Thioredoxin from Actinomycetes poses a problem of mixed chemistry: its surface sets nonpolar side chains among charged ones and exposed backbone groups. A binder must cover the former without stranding the latter away from water, and the candidate here is a helical minibinder of 81 residues.

Target sequence: MPDDTAGLIELRAEDFEDVLAGNDFLVINFGASWCGPCRAFRTAYTDTADENRDITFALVDVEKQPELRTAFDVEAIPKIAVLRGGALVFAHEGALPEEALQDVLRQVRELDVEELRRAAAASRA

Starting binder sequence: PSGPNGIFRAMIAFLLRLLREGADPEDVEEAKSIVRSFAKAQAELVRAIAEGDDEEIRRTLARLRILFQRFQRLRERVESR

Computed backbone of the complex, before any changes:
């Protein structure tokens, strides 16, 4: 049984900058209440969050947050975005089995965050 | 606060501001294009780093730099209105 309260945060456009600044490792699940596949995916998402409490897991209702929908170029829901070190390192439209989501997170944990930050900084010059 | 970071974060914040304020459609479309291309290039960079593909890292960094310059010009144009 999925549990909406298992450490998931509801993300709104007005909160986005603060949440991103305060959370170096952030996963966002874009969905809507009318979306059957989104509800079905919620269990895998919640279970993954319960097993990765060092990572922040957020939900965005694309009907209530059209600006976030636009900003993340959400064309189909559910959509998963993973941000690490201020960079968007993974994006996927469609539900993922829990095993696949866990695998993505494992790969993101293996990223050299300092190398990623240096690469991102070099693109500003 | 986590310190200086995320060109992508700045781009998203800017786009969100344009959308909230009902900015000129041409500026909104340019910002959307920049965000989309930057996100794609970041994902490619992550993949290239994981694979140790130095040539792709270099090409992707060059693309990210160009996109950042486009973002700076757009932001400057919007703020001058």
């Amino acid at each position: 049984m999925p549990d909406d309260t298992a450490g998931l945060i509801e993300l709104r456009a007005e909160d986005f900058e603060d949440v991103l600044a305060g959370n170096d490792f952030l996963v966002i699940n874009f969905g809507a209440s009318w979306c059957g596949p989104c509800r079905a995916f919620r269990t895998a998402y919640t279970d993954t969050a319960d097993e990765n409490r060092d990572i922040t897991f957020a939900l965005v209702d694309v009907e209530k947050q059209p600006e976030l929908r636009t900003a993340f170029d959400v064309e189909a829901i559910p959509k998963i975005a993973v941000l690490r070190g201020g960079a968007l390192v993974f994006a996927h439209e469609g539900a993922l089995p829990e095993e696949a989501l866990q695998d993505v997170l494992r790969q993101v944990r293996e990223l050299d965050v300092e190398e990623l930050r240096r690469a991102a900084a070099a693109s500003r010059a | 606060p986590s310190g200086p970071n995320g060109i992508f974060r700045a781009m998203i914040a800017f786009l969100l501001r344009l959308l909230r304020e009902g900015a000129d459609p041409e500026d909104v479309e340019e910002a959307k294009s920049i965000v989309r291309s930057f996100a794609k290039a970041q994902a490619e960079l992550v993949r290239a780093i994981a694979e140790g593909d130095d040539e792709e890292i270099r090409r992707t960094l060059a693309r990210l730099r160009i996109l950042f310059q486009r973002f700076q010009r757009l932001r400057e144009r919007v703020e001058s209105r």

All structures and effects on binding are computational judgments of a modeled interface, not measurements. Every replacement is made in the binder, on the best design so far. The starting design has no reliably predicted position on the target.

The first round puts threonine in place of Ile7, phenylalanine in place of both Leu15 and Leu16, and tryptophan in place of Phe68, which makes predicted binding weaker. The first three lie in helix 1 and the other in helix 3. Neither version docks convincingly, so contacts cannot explain the decline, and the starting design stands.

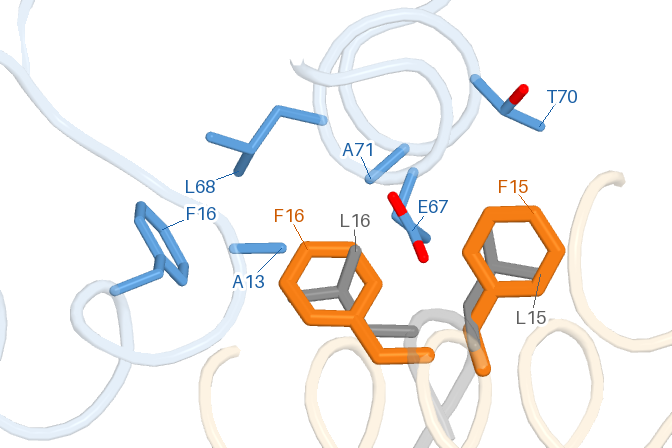
Phenylalanine in place of binder Leu15 and Leu16, near target Phe16, Leu68 and Ala71, with old side chains gray, new ones orange and target residues blue. Dashes in these pictures mark polar contacts in a single prediction; some don't hold up in repeat predictions, and the text doesn't count them.

With lysine in place of Arg36, in helix 2, the binder is expected to bind about as before. The positive charge is conserved and the placement remains uncertain. The replacement is not kept.

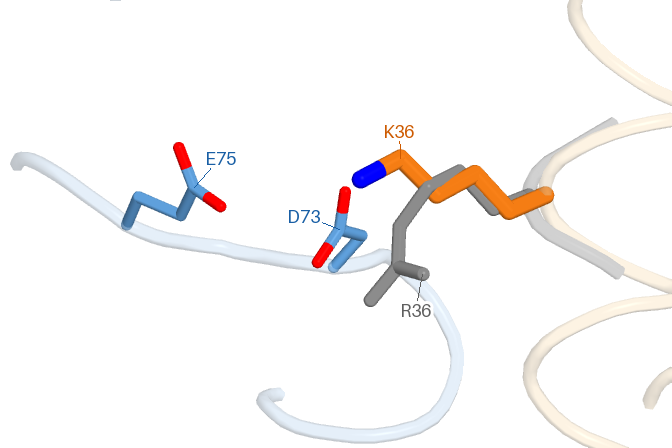
Lysine in place of binder Arg36, with target Asp73 and Glu75.

Modeling suggests that, with glutamate in place of Lys32, the binder loses affinity. This reverses a charge on helix 2, but without a dependable pose the loss cannot be traced to a contact. Lys32 stays.

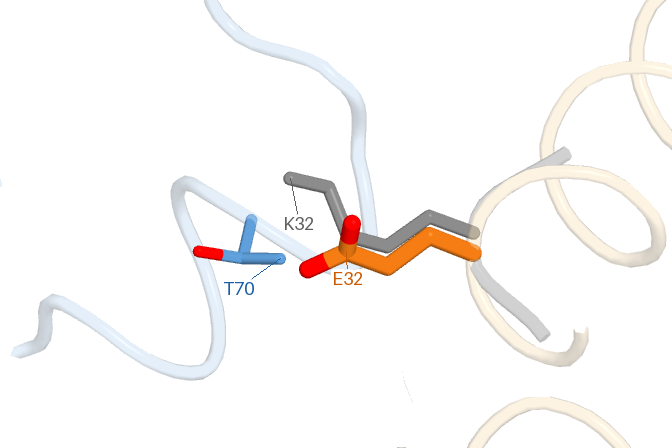
Glutamate in place of binder Lys32, with target Thr70.

For tyrosine in place of Ser2, the prediction is little change. An aromatic ring in the N-terminal loop leaves the docking unresolved, and the starting design remains the best design so far.

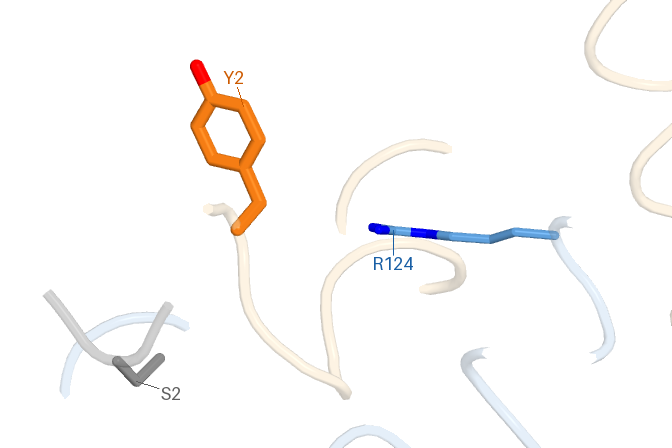
Tyrosine in place of binder Ser2, with target Arg124 and the old binder laid onto the new pose.

Leucine in place of Asn5, together with threonine in place of Val35, makes predicted binding stronger. A defined pose now emerges. Leu5, in the N-terminal loop, lies against target Leu116 and Arg117, while Thr35 in helix 2 only grazes target Ala71. The new nonpolar contact is a plausible cause, though neither replacement is tested alone. Both are carried forward.

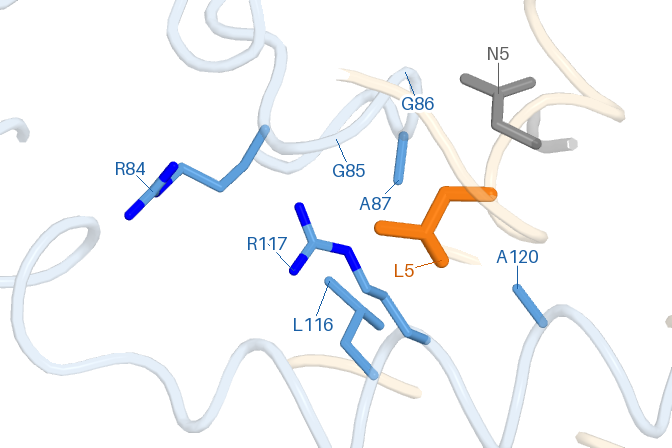
Leucine in place of binder Asn5, with target Ala87, Leu116 and Arg117.

Given aspartate in place of Ala13 and glutamine in place of Arg65, the binder is predicted to bind less readily. Its Ala13, in helix 1, brushes target Phe16 and Glu17; Arg65, in helix 3, hydrogen-bonds to the backbone of target Ala122 and rests on Ser123. The variant has no reliable pose. Repulsion from target Glu17 or loss of the arginine contacts could be responsible, and both replacements are dropped.

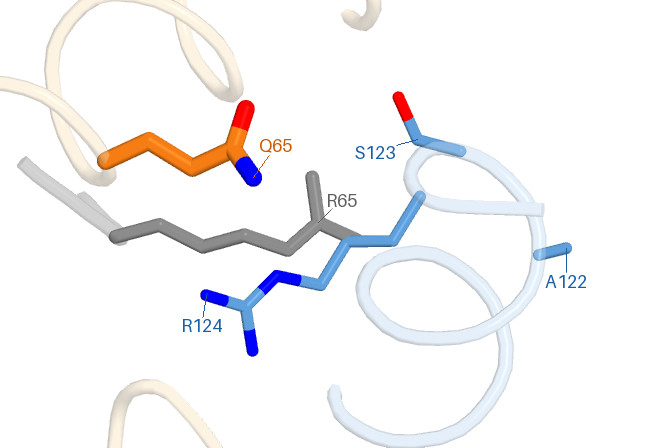
Glutamine in place of binder Arg65, with target Ala122, Ser123 and Arg124.

Modeling indicates that aspartate in place of Ala43 lowers affinity. The alanine, in helix 2, lightly touches target Leu88, and with aspartate the pose becomes uncertain. A carboxylate probably pays too much to shed its water beside this hydrocarbon side chain. The replacement is rejected.

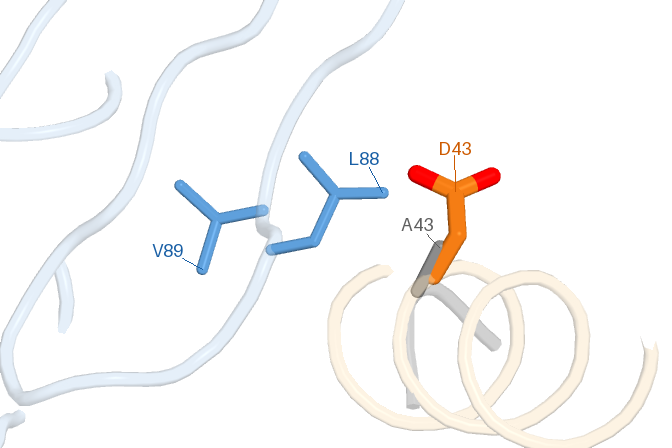
Aspartate in place of binder Ala43, with target Leu88 and Val89.

The forecast for alanine in place of Leu61 is better binding. The leucine in helix 3 presses on target Ala119, whereas alanine just skims Ala119 and Ser123. Lighter contact does not itself explain a gain, although a smaller side chain may let the helices settle together. Ala61 joins the best design so far.

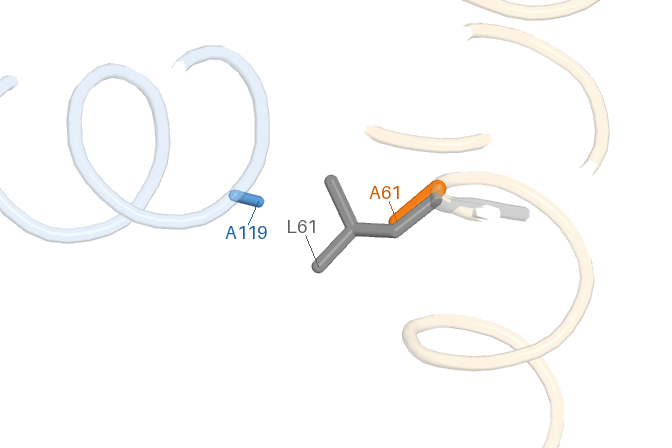
Alanine in place of binder Leu61, with target Ala119.

Valine in place of Phe8, with histidine in place of Ala13, makes predicted binding much weaker. Both sit in binder helix 1, where Phe8 nestles among target Phe72, Leu83 and Leu88, and Ala13 meets target Glu17. The variant loses its defined pose. Valine may be too short to fill that nonpolar patch, or histidine too bulky for its position. Neither is retained.

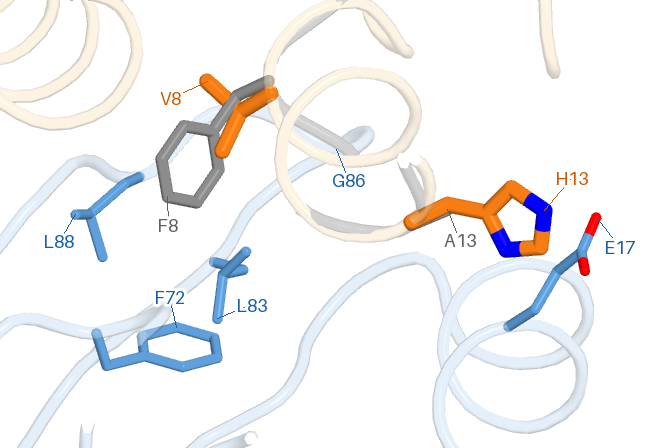
Valine in place of binder Phe8 and histidine in place of Ala13, with target Glu17, Phe72, Leu83 and Leu88.

Carrying tyrosine in place of Leu64, the binder is expected to bind less readily. In helix 3, slight contact with target Ser123 gives way to packing against Ala120, and binder Ala61 gains a backbone hydrogen bond to target Ser123. These added contacts do not account for the decline. Leu64 stays.

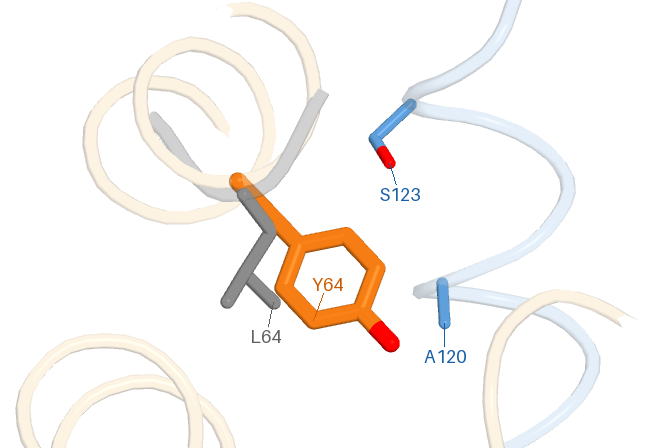
Tyrosine in place of binder Leu64, with target Ala120 and Ser123.

Modeling suggests that, with arginine in place of Gln69, affinity is roughly unchanged. The glutamine in helix 3 has no consistent partner, while arginine reaches the backbone of target Ala125. A hydrogen bond to the chain's presumably mobile end may be worth little, and the replacement is not adopted.

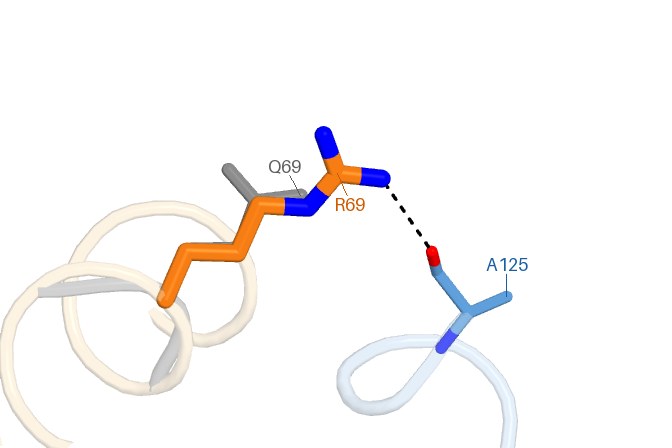
Arginine in place of binder Gln69, with target Ala125.

For valine in place of Ala43, the prediction is much better binding. Where alanine only grazes target Leu88, valine fits against both Leu88 and Phe90. Together with the aspartate result, this suggests that the target strand rewards nonpolar surface here and disfavors charge. Val43 is carried forward.

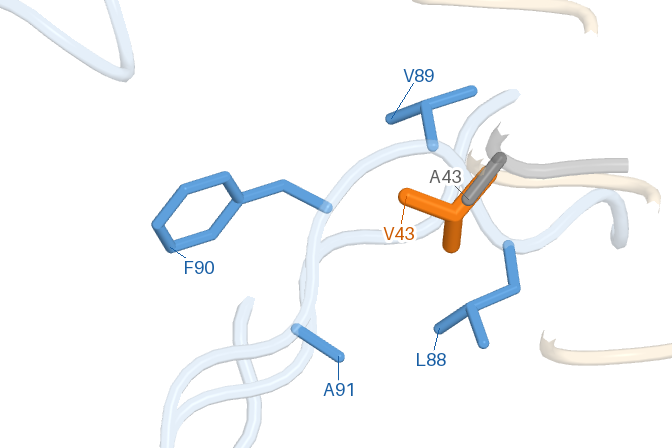
Valine in place of binder Ala43, with target Leu88, Val89 and Phe90.

Glutamate in place of Gly3 and serine in place of Leu5 make predicted binding weaker. Binder position 3 skims target Arg124 either way. Ser5 keeps a backbone hydrogen bond with target Ala87 and adds a bond to the Gly85 backbone, but gives up leucine's packing against Ala87, Leu116 and Arg117. Binder Gln42 gains contact with target Leu88. The polar bond may not repay the lost packing, and the pair is discarded.

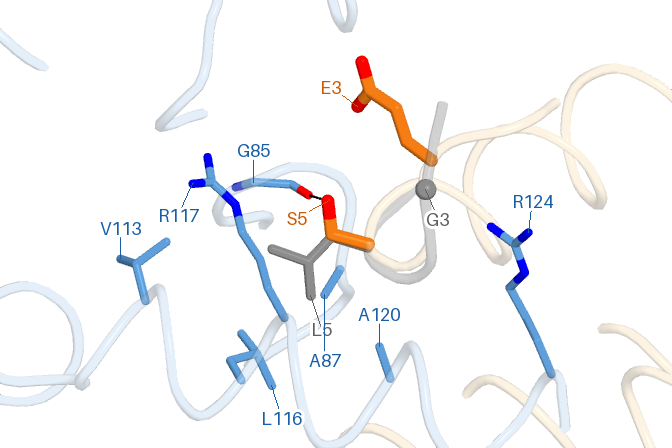
Serine in place of binder Leu5 and glutamate in place of Gly3, with target Gly85, Ala87, Leu116 and Arg124.

With glutamate in place of Leu19, the binder is predicted to bind far less readily. The leucine in helix 1 covers target Glu67 and Thr70. Glutamate brings a negative charge close to Glu67 and loses Thr70, while binder Leu16 parts from target Ala71. Repulsion probably disturbs this end of the helix, so Leu19 stays.

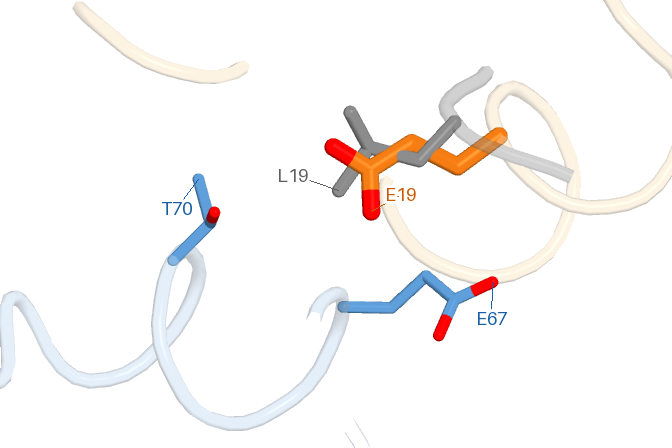
Glutamate in place of binder Leu19, with target Glu67 and Thr70.

Modeling points to a large loss of affinity with alanine in place of Gln42. The glutamine in helix 2 lies against target Ala87 and hydrogen-bonds to the backbone of Leu88; alanine retains only a glancing contact with Leu88. The target strand appears to need a polar partner that can reach it. The replacement is rejected.

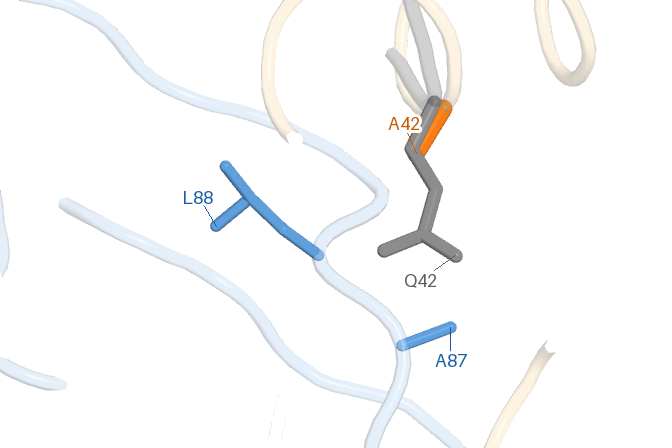
Alanine in place of binder Gln42, with target Ala87 and Leu88.

The forecast for tyrosine in place of Leu5, with isoleucine in place of Val46, is much worse binding. Tyr5 meets target Gly85 and hydrogen-bonds to Arg117, but loses Leu116 and the backbone bond with Ala87. Ile46, in helix 2, keeps valine's target partners Val89, Leu111 and Leu116, while binder Leu45 separates from target Leu116. Either larger side chain could be crowding the interface, and neither is kept.

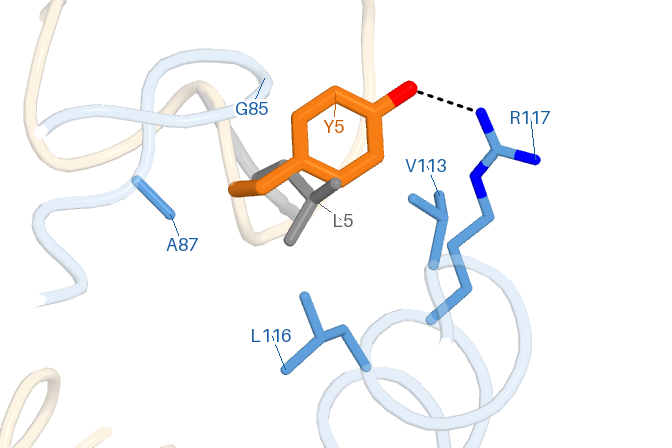
Tyrosine in place of binder Leu5, with target Gly85, Ala87, Leu116 and Arg117.

Methionine in place of Gly3, with phenylalanine in place of Gln42, makes predicted binding much weaker. Binder Met3 and Leu45 gain contact with target Ala120, but binder Pro4 leaves Ala120 and Ala121, and Leu5 loses its backbone bond with target Ala87. Phe42 still touches Ala87 yet cannot hydrogen-bond to Leu88, a defect shared with alanine that may contribute. Both replacements are dropped.

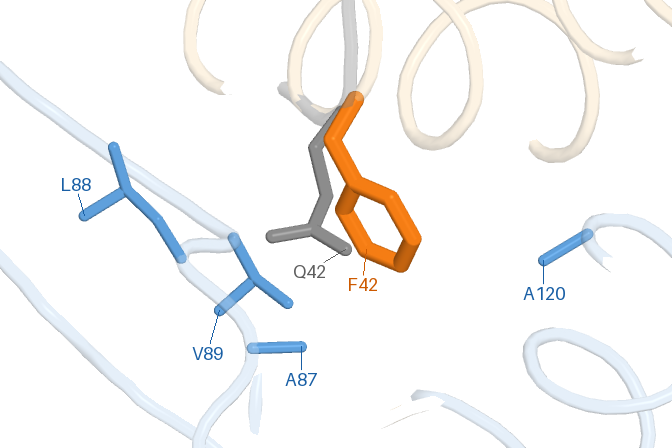
Phenylalanine in place of binder Gln42, with target Ala87, Leu88 and Val89.

Given phenylalanine in place of Gln42 and methionine in place of Ile49, the binder is expected to bind far less readily. Ile49, in helix 2, rests on target Glu115 and Leu116, whereas the variant has no dependable pose. Removal of the polar group at position 42 is again suspect, though methionine may share the blame. The best design so far is unchanged.

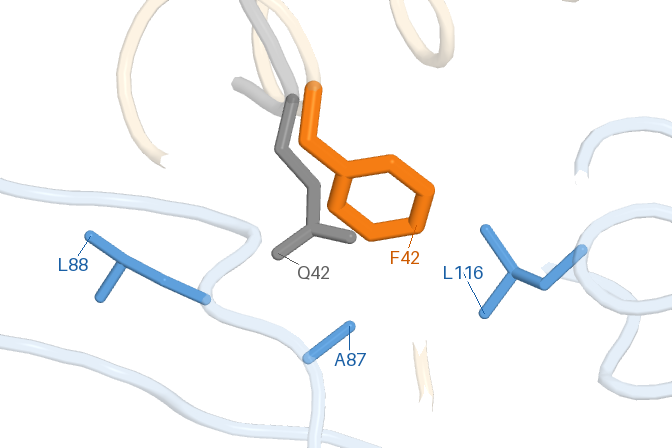
Phenylalanine in place of binder Gln42, with target Ala87, Leu88 and Leu116.

Modeling suggests that, with glycine in place of both Arg9 and Ala39 and glutamate in place of both Gln42 and Arg65, the binder gains affinity. In helix 1, Arg9's contact with target Leu20 gives way to a backbone hydrogen bond between Gly9 and target Gly86. Position 39 still grazes target Leu88, and Glu42 preserves glutamine's contacts, including the bond to that residue's backbone. Glu65 forms a salt bridge with target Arg124, where arginine lay against Ser123 and the like-charged Arg124.

The binder's loop also shifts: Leu5 gains target Glu17, Leu20 and Ala21 but loses its backbone bond with Ala87, and Pro4 leaves target Ala120 and Ala121. Charge pairing and a closer backbone approach may both help, but no replacement is isolated. All four are kept.

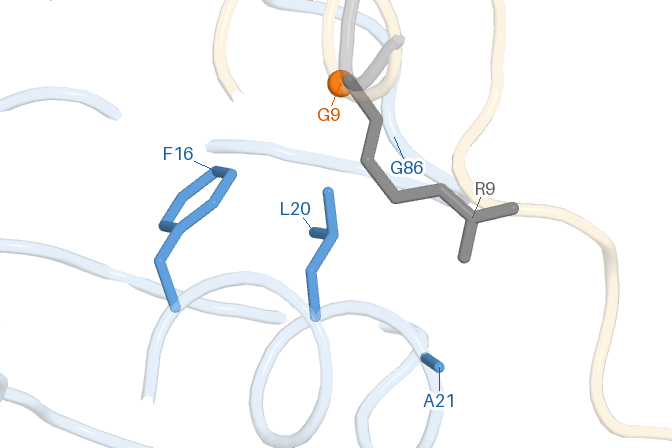
Glycine in place of binder Arg9, with target Phe16, Leu20, Ala21 and Gly86.

This design is the best overall, with a confidently modeled interface and far better predicted binding than the start.

Final binder sequence: PSGPLGIFGAMIAFLLRLLREGADPEDVEEAKSITRSFGKAEVELVRAIAEGDDEEIRRTAARLEILFQRFQRLRERVESR

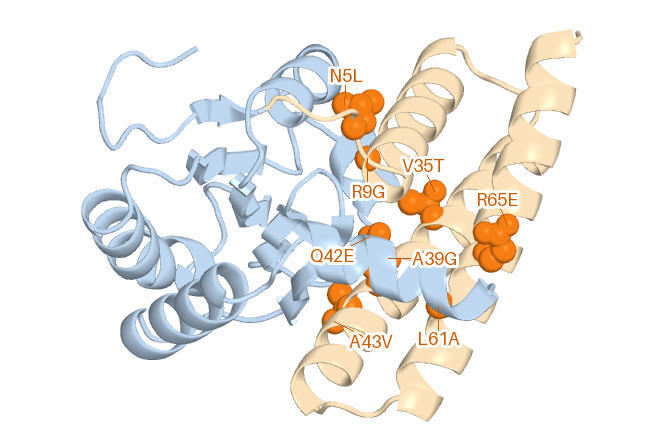
The final complex, with the target pale blue, the binder pale orange and side chains that differ from the start as orange spheres.

The predictions favor a nonpolar core built from two binder helices. In helix 1, aromatic Phe8 meets target Phe72, Leu83 and Leu88, while aliphatic Ile12, Leu15, Leu16 and Leu19 cover the surface around target Phe16 and Glu67 to Phe72. In helix 2, Val43 fits target Leu88 to Phe90, and Leu45, Val46 and Ile49 gather around target Leu116. Designs with leucine at loop position 5 and small residues at binder positions 9, 13 and 61 fare best, although only position 61 is tested alone.

The favored polar groups have specific partners: glutamine or glutamate at binder position 42 for the target's Leu88 backbone, and, in the final model, binder Arg20, Arg36 and Glu65 for target Glu14, Asp73 and Arg124, respectively. The predictions argue against acidic residues at binder positions 19, 32 and 43, a side chain unable to hydrogen-bond at 42, and tyrosine at 64.